Candidate Swaps in a Nanobody against a CPCC Domain Protein

The target is a cysteine-rich CPCC domain-containing protein from Bacillales, and the sequence used may be one domain of it.

Target sequence: MKREKCPCCGFPTIEERGIFDICELCYWEDDGQDDPNANEVWGGPNGNYSLTEARKNFKEHLIMYRDRRNIEK

Starting nanobody sequence: EVQLQESGGGLVQAGGSLRLSCAASGSVPSTDSMGWYRQAPGKQREVVAVIITKTLIVYVDSVKGRFTISRDNAKNTVYLQMNSLKPEDTAVYYCNVIFRRNPLPMEWGKGTLVTVSS

A model of the two together, with the target as the first chain:
């Protein structure tokens, strides 16, 4: 089974780009955002996170969020 | 509460093999992810291999084809078979569980040191 790479963590964790699949590794919900627009905040299921910020958070603490205690957002 | 204990690390020459084990003290549902992470001196901890589902297993590119993660749910244990080891694989290796109800990782254990000599 071939999976697409999550744009946040880079691992092949989603079935299709842009259909709001949730990456089970980093928790990014894929709204189709990618590098041309990575610095933008699109809202929706990822709230006030841009893809650039989510990528940084994953690199630093292995999840897209700023604060592990705020994961409920 | 689940407690995790890593074992199997050691000193090995480049090209060699090691098998890491991680025993959980309690039951970990098959729907929760289990994986291996590592931290080399002076670097941030990184994903090595994670079993997300029975059919979804991910590896960092640098270990693909060399490392194999497996899980024995009856024993609440996850393994990492490490072949063709390279000096750059030298790190403390940690296991962890990601529970679906609480997606943050559990507190990290002490890990198991793998040293690969050239």
């Amino acid at each position: 089974m071939k999976r697409e790479k999550c744009p946040c963590c880079g691992f092949p964790t989603i079935e299709e780009r842009g259909i709001f699949d949730i990456c089970e590794l980093c928790y990014w919900e894929d709204d189709g955002q990618d590098d041309p627009n990575a610095n933008e905040v699109w809202g929706g299921p990822n709230g006030n996170y841009s893809l650039t910020e989510a990528r940084k958070n994953f690199k630093e603490h292995l999840i897209m969020y700023r604060d592990r205690r705020n994961i409920e957002k | 509460e689940v407690q995790l204990q890593e074992s199997g690390g050691g000193l090995v020459q480049a090209g060699g093999s090691l098998r890491l084990s991680c025993a959980a003290s309690g039951s970990v549902p098959s729907t929760d992810s289990m994986g291996w992470y590592r931290q080399a001196p002076g670097k941030q901890r990184e994903v090595v291999a994670v079993i997300i589902t029975k059919t979804l297993i991910v590896y960092v590119d640098s270990v693909k084809g060399r490392f194999t993660i497996s899980r024995d749910n009856a024993k609440n244990t996850v393994y990492l078979q490490m072949n063709s080891l390279k000096p750059e694989d030298t790190a403390v290796y940690y296991c962890n569980v990601i529970f679906r109800r609480n997606p943050l990782p559990m507190e990290w254990g002490k890990g198991t040191l793998v040293t690969v000599s050239s």

All structures and binding outcomes described here are computed, not measured. Residues are numbered sequentially along each chain.

Trial 1. The first candidate carries I to Q at position 98, N to Y at position 102 and L to I at position 104, all in CDR3. In the starting nanobody, I98 lies against target Y27, L104 rests on target I63 and I71, and N102 has no steady contact. Introduce the three swaps together and what you get is a predicted improvement in binding, so this candidate becomes the working design. Q98 now grazes E24, L25 and Y27, I104 sits on Y27 and I63, and Y102 still reaches nothing steadily. Elsewhere, binder I52 gains L25 while P103 loses Y27. A polar side chain may suit position 98, beside the acidic E24, but the swaps are not separated here.

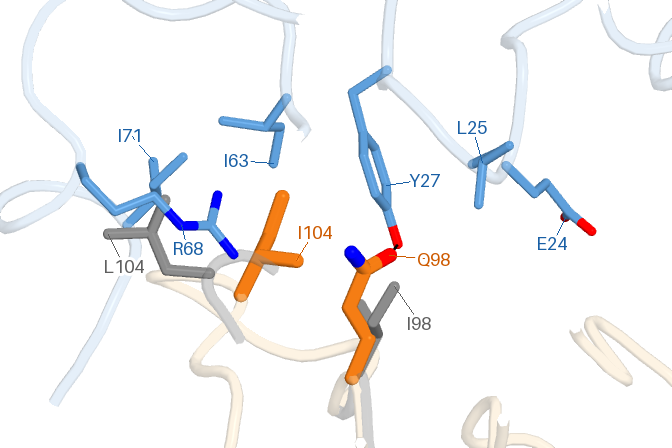
Close-up of L to I at position 104 and I to Q at position 98, with the old side chains in gray, the new ones in orange and target residues including E24, Y27 and I63 in blue. Throughout, dashed lines are the polar contacts of just the one model drawn; the text goes by what most predictions agree on, which may be fewer bonds.

Trial 2. This candidate combines V to L at position 50 in CDR2 with Y to K at position 102 and P to R at position 105 in CDR3. V50 covers target L25; Y102 and P105 make no steady contact. The three swaps on the target: probable impairment, and a large one by prediction. The working design stays. L50 still covers L25, the backbone of R105 hydrogen-bonds to N70, and M106 reaches N70, but I52 loses L25. That lost greasy contact may contribute, though no single swap can be blamed.

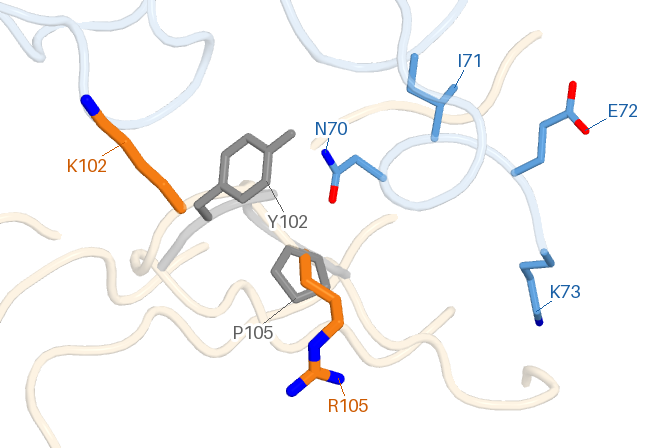
Close-up of P to R at position 105 and Y to K at position 102, with target residues N70, I71, E72 and K73.

Trial 3. Here R becomes S at position 101 and P becomes N at position 105, both in CDR3 and both without steady target contact beforehand. By the model's reckoning, the double variant is about as good a binder as the working design, which is kept. N105 forms a hydrogen bond with target K73. R45 now meets L62, P103 meets Y65, and the backbone of I104 hydrogen-bonds to Y65, while Q44 loses K59. The new polar contacts may simply be offset by losses elsewhere.

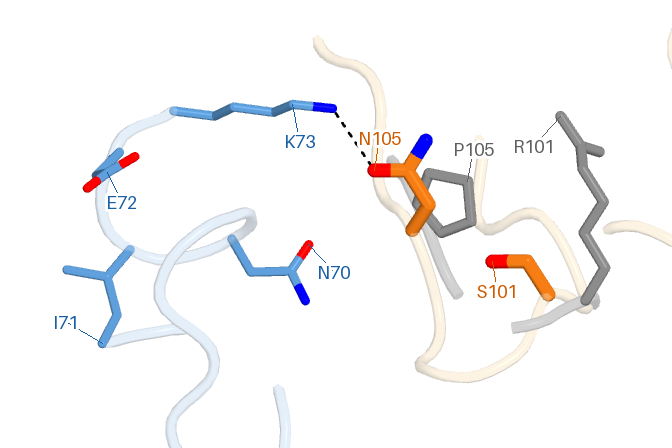
Close-up of P to N at position 105 and R to S at position 101, with target residues N70, I71, E72 and K73.

Trial 4. A single swap, Y to D at position 102, replaces a large aromatic CDR3 side chain that has no steady target contact with a small acidic one. The predicted effect on binding, judged against the working design, is a reduction, and the candidate is set aside. D102 makes no steady contact either, so the contacts do not explain the loss.

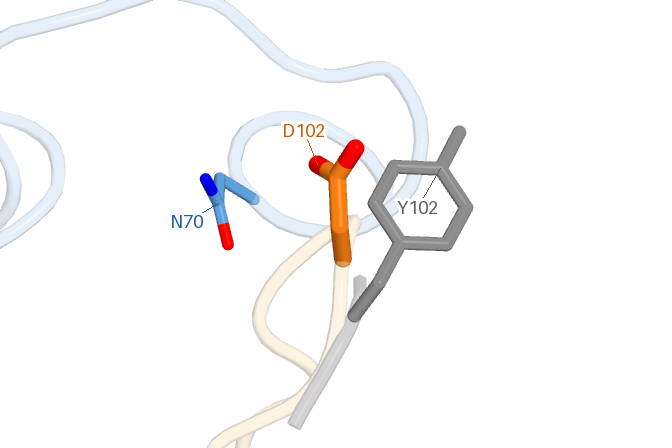
Close-up of Y to D at position 102, with target residue N70.

Trial 5. This candidate pairs V to R at position 58 in CDR2 with Y to K at position 102 in CDR3. V58 nestles against target F11 and P12; Y102 touches nothing steadily. The pair, when placed in the working design, is predicted to shift binding to the target very unfavorably, and the working design is retained. The model does not settle on a trustworthy arrangement for this complex, so no new contacts can be read from it. A long, charged side chain is probably a poor match for the greasy surface of F11 and P12, although K102 may share in the loss.

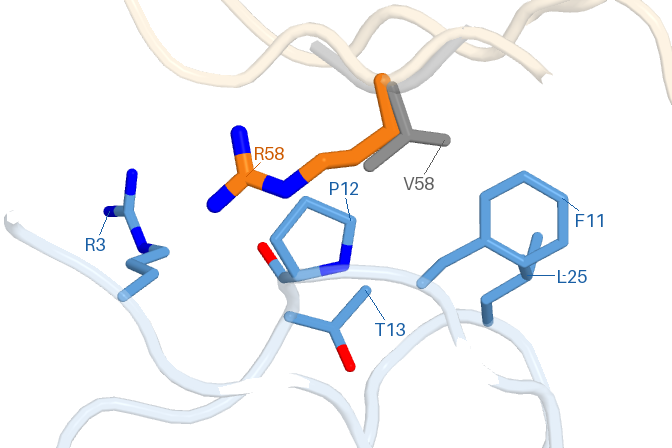
Close-up of V to R at position 58, with the variant laid onto the earlier design's pose and target residues including F11, P12 and L25.

Trial 6. At position 103 in CDR3, P becomes F. In the working design, P103 only brushes target N70. Introduce this swap and what you get is a predicted decline in binding; the working design carries on unchanged. F103 gains no firm hold, skimming R68, R69 and I71. The larger aromatic ring probably finds no greasy surface here broad enough to repay its bulk.

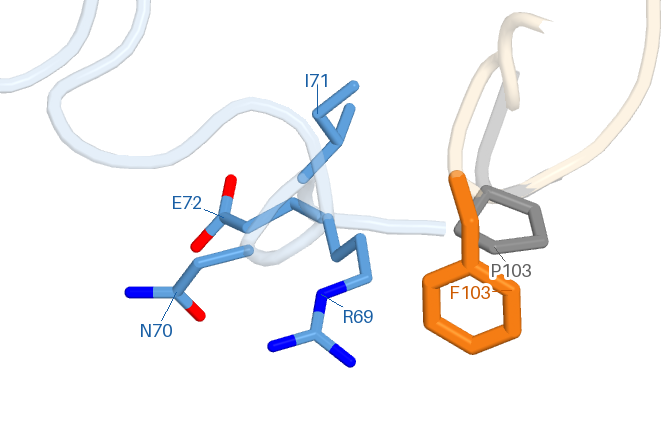
Close-up of P to F at position 103, with target residues R69, N70, I71 and E72.

Trial 7. L to Y at position 56 alters a CDR2 side chain that lies on target R3 and T13. The swap on the target: probable impairment, according to the predictions, and the candidate is not carried forward. Y56 keeps R3 and T13, adds P12, and its side chain hydrogen-bonds to the backbone of P12. M106 also gains I63, but I52 loses L25. More contact at position 56 does not bring a better prediction; the bulkier, more polar side chain may disturb neighboring greasy contacts.

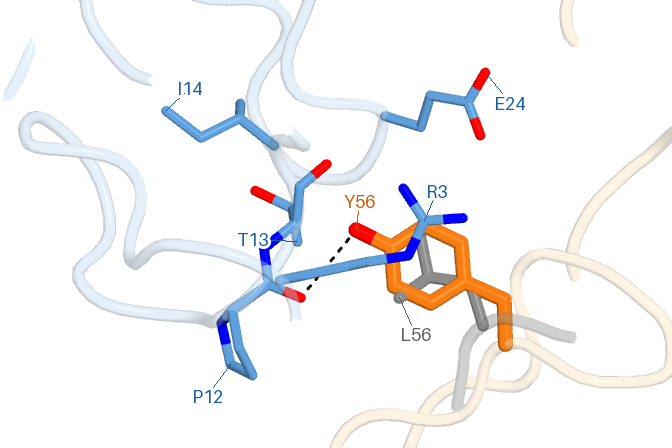
Close-up of L to Y at position 56, with target residues including R3, P12 and T13.

Trial 8. Q to V at position 98 in CDR3 replaces a polar side chain that lightly touches target E24, L25 and Y27. By the model's reckoning, the valine variant is a weaker binder than the working design, which therefore stands. V98 rests on Y27, and P103 gains the same tyrosine, but I104 lets go of it. The loss of polarity near E24 is a plausible reason, since greasy contact with Y27 does not compensate.

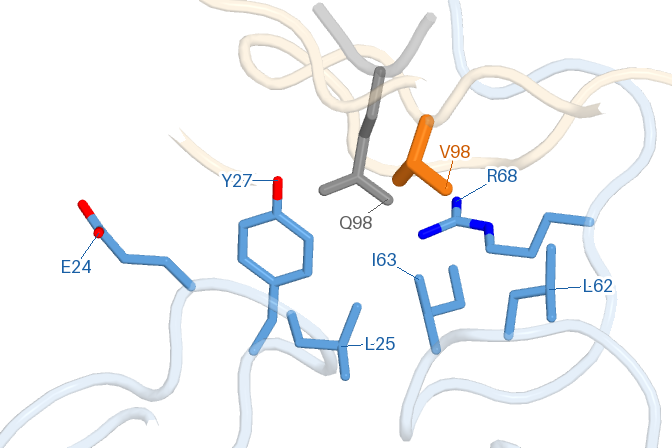
Close-up of Q to V at position 98, with target residues including E24, L25 and Y27.

Trial 9. At position 100 in CDR3, R becomes K. R100 lies along target E24 and forms a salt bridge with it. The predicted effect of this swap on binding, judged against the working design, is an improvement, and the lysine variant becomes the new working design. K100 keeps the salt bridge, while R45 gains L62 and M106 gains I63. Lysine preserves the positive charge that E24 attracts, and its slimmer end may be easier to accommodate.

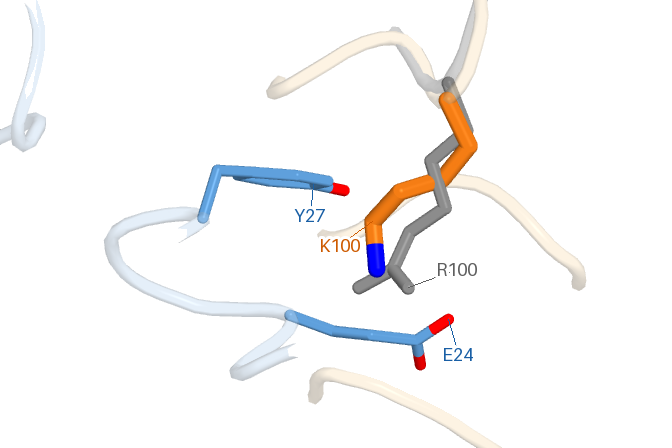
Close-up of R to K at position 100, with target residues E24 and Y27.

Trial 10. Three swaps come together: T to S at position 31 in CDR1, K to S at position 54 in CDR2 and Y to D at position 102 in CDR3. None of the original residues has a steady target contact. The trio, when placed in the working design, is predicted to shift binding to the target unfavorably, so it is dropped. The replacements make no steady contact either. The contacts offer no explanation, though D102 also accompanies a predicted loss when tried alone in the earlier background.

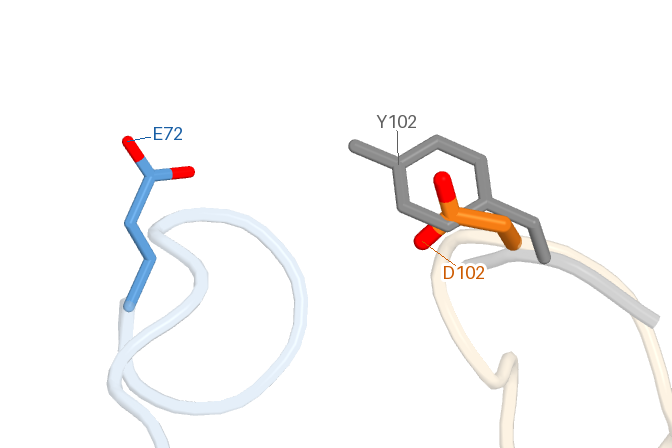
Close-up of Y to D at position 102, with target residue E72.

Trial 11. This candidate has S to A at position 33 in CDR1, with L to V at position 56 and Y to R at position 59 in CDR2. S33 grazes target E24, L56 covers R3 and T13, and Y59 grazes F11. Introduce all three and what you get is a steep predicted decline in binding; the working design remains. A33 loses E24, V56 keeps R3 but loses T13, and R59 still only grazes F11. The shorter side chain at position 56 may leave part of the surface uncovered, but the swaps are not isolated.

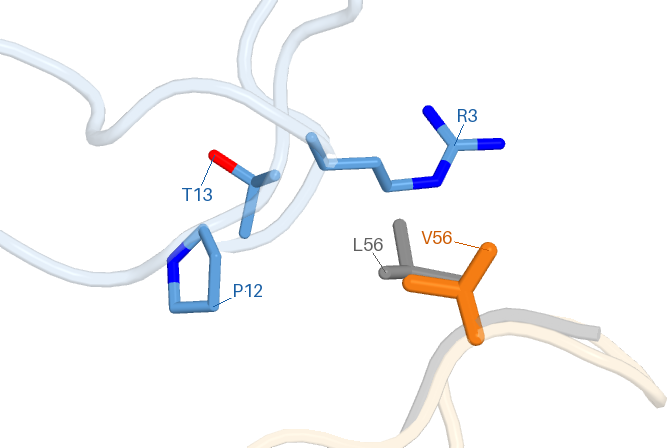
Close-up of L to V at position 56, with target residues R3, P12 and T13.

Trial 12. I to P at position 104 changes a CDR3 side chain resting on target Y27 and I63. The swap on the target: probable impairment, as predicted, and the working design is kept. P104 retains both contacts, and Y102 gains Y65, while Q44 loses K59. Proline's smaller greasy surface may fill this site less well, but the listed contacts do not settle the matter.

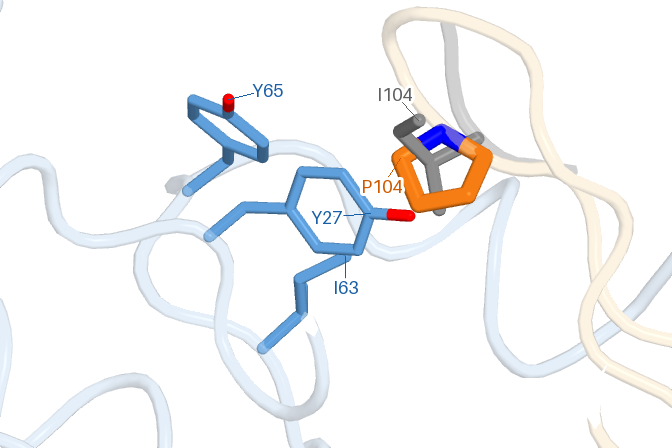
Close-up of I to P at position 104, with target residues Y27, I63 and Y65.

Trial 13. K becomes P at position 54 in CDR2, and F becomes H at position 99 in CDR3. Neither original residue has a steady target contact. By the model's reckoning, this candidate is about as good a binder as the working design, which stays in place. P54 and H99 also make no steady contact, consistent with positions that have little direct role at the interface.

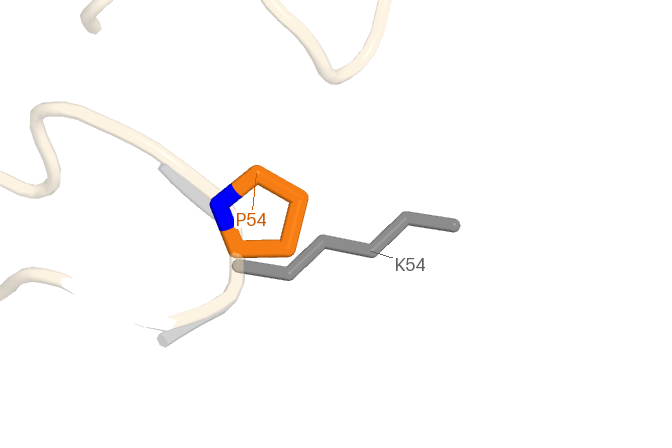
Close-up of K to P at position 54, where no target residue is close enough to be drawn.

Trial 14. L to I at position 56 in CDR2 is joined by Y to S at position 102 in CDR3. L56 covers target R3 and T13; Y102 has no steady contact. The predicted effect on binding, judged against the working design, is a large reduction, and the pair is rejected. I56 keeps R3 but loses T13, S102 touches nothing steadily, and Q44 loses K59. The lost reach to T13 may matter, but the shares of the two swaps are unknown.

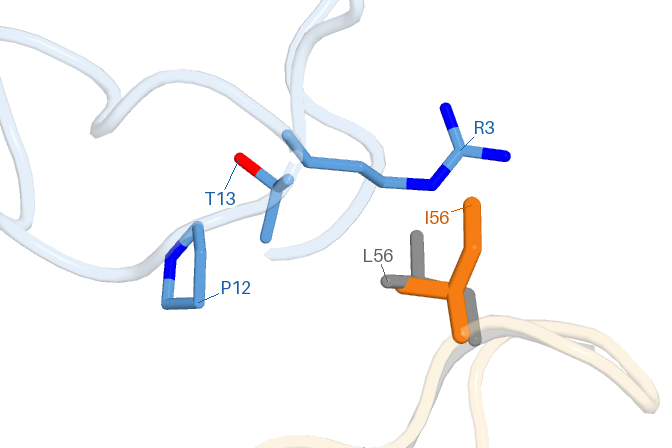
Close-up of L to I at position 56, with target residues R3, P12 and T13.

Trial 15. R to A at position 101 removes a long, positively charged CDR3 side chain that makes no steady target contact. This swap, when placed in the working design, is predicted to shift binding to the target unfavorably, and the working design is unchanged. A101 makes no steady contact either, so the contacts leave the loss unexplained.

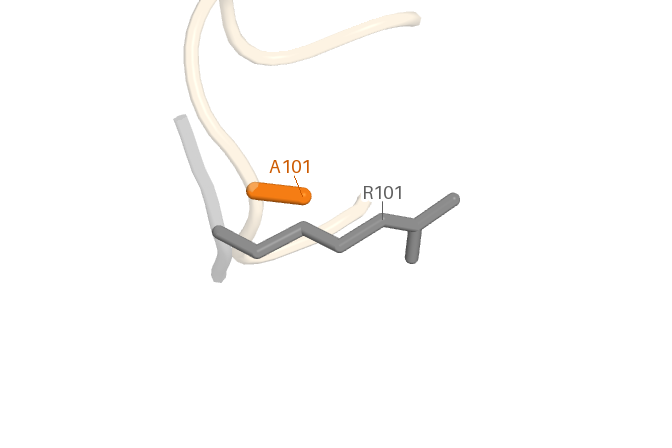
Close-up of R to A at position 101, where no target residue is close enough to be drawn.

Trial 16. F to H at position 99 and P to A at position 105 are made together in CDR3. Neither original residue touches the target steadily. Introduce both and what you get is a predicted improvement in binding, so this candidate becomes the working design. H99 and A105 remain without steady contact. Around them, P103 gains Y27 and I104 trades Y27 for Y65, while Q44 loses K59 and the Q98 side chain loses a hydrogen bond to the backbone of L25. The small A105 may let neighboring residues settle differently, though its effect is not separated from that of H99.

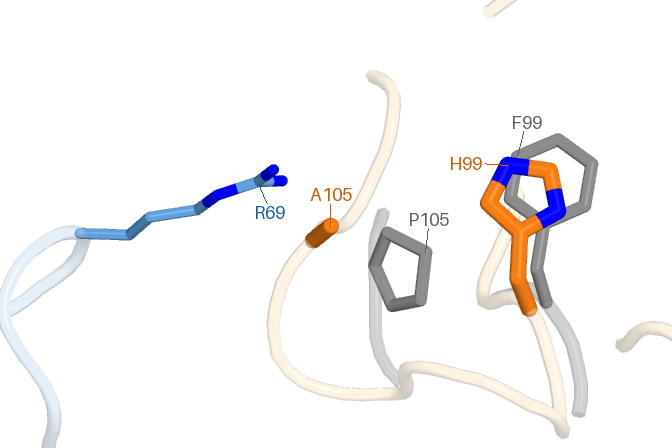
Close-up of P to A at position 105 and F to H at position 99, with target residue R69.

Trial 17. R to A at position 101 is tried again, now in the updated working design, where R101 still has no steady target contact. The swap on the target: probable wash, by prediction, and R101 is retained. A101 also touches nothing steadily. The contrast with the earlier attempt suggests that the effect of this position depends on the surrounding CDR3 sequence.

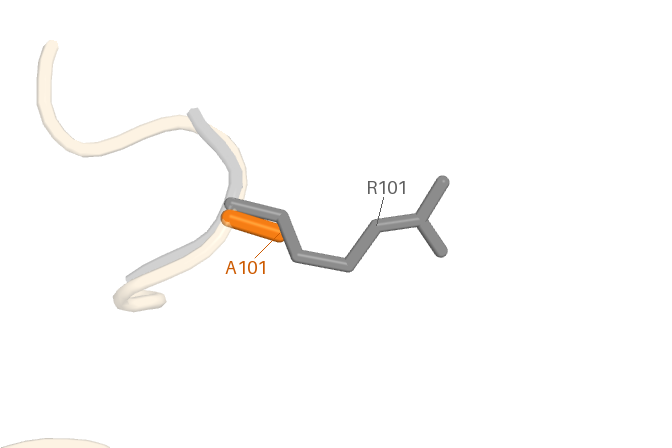
Close-up of R to A at position 101 in the updated design, where no target residue is close enough to be drawn.

The overall best is therefore the candidate from trial 16, predicted to bind far better than the starting nanobody. It carries Q98, H99, K100, Y102, I104 and A105.

Final nanobody sequence: EVQLQESGGGLVQAGGSLRLSCAASGSVPSTDSMGWYRQAPGKQREVVAVIITKTLIVYVDSVKGRFTISRDNAKNTVYLQMNSLKPEDTAVYYCNVQHKRYPIAMEWGKGTLVTVSS

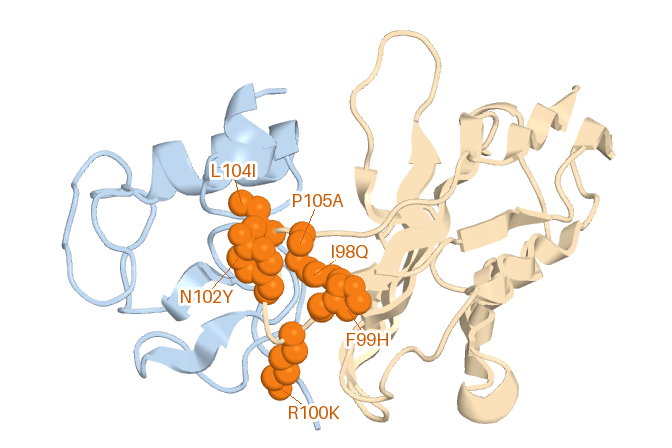
The whole final complex, with the target in pale blue, the binder in pale orange and the side chains that differ from the start as orange spheres.

What this target wants from a binder, as far as the predictions show, is a greasy surface with a positive charge placed at E24. In CDR2, they favor leucine at position 56, over R3 and T13; tyrosine does worse alone, and valine and isoleucine do far worse in combinations. Valine at position 58 suits F11 and P12, and arginine there is best avoided, though it was tested only alongside K102. V50 and I52 add greasy contact around L25, while framework residues Y37, R45 and W108 meet L62, and V47 and V60 meet F11.

In CDR3, the predictions favor lysine at position 100 to pair with E24, and polar glutamine over valine at position 98. Isoleucine at position 104 serves the patch around I63 and Y65 better than proline does, and compact proline at position 103 is preferred to phenylalanine. Tyrosine at position 102 is worth keeping: aspartate does worse alone, and lysine and serine appear only in losing combinations, for reasons the contacts do not show. Alanine at position 105 looks favorable, but only together with H99. Position 101 tolerates alanine in the final background, but not in the earlier one, so even residues that do not touch the target deserve retesting as their neighbors change.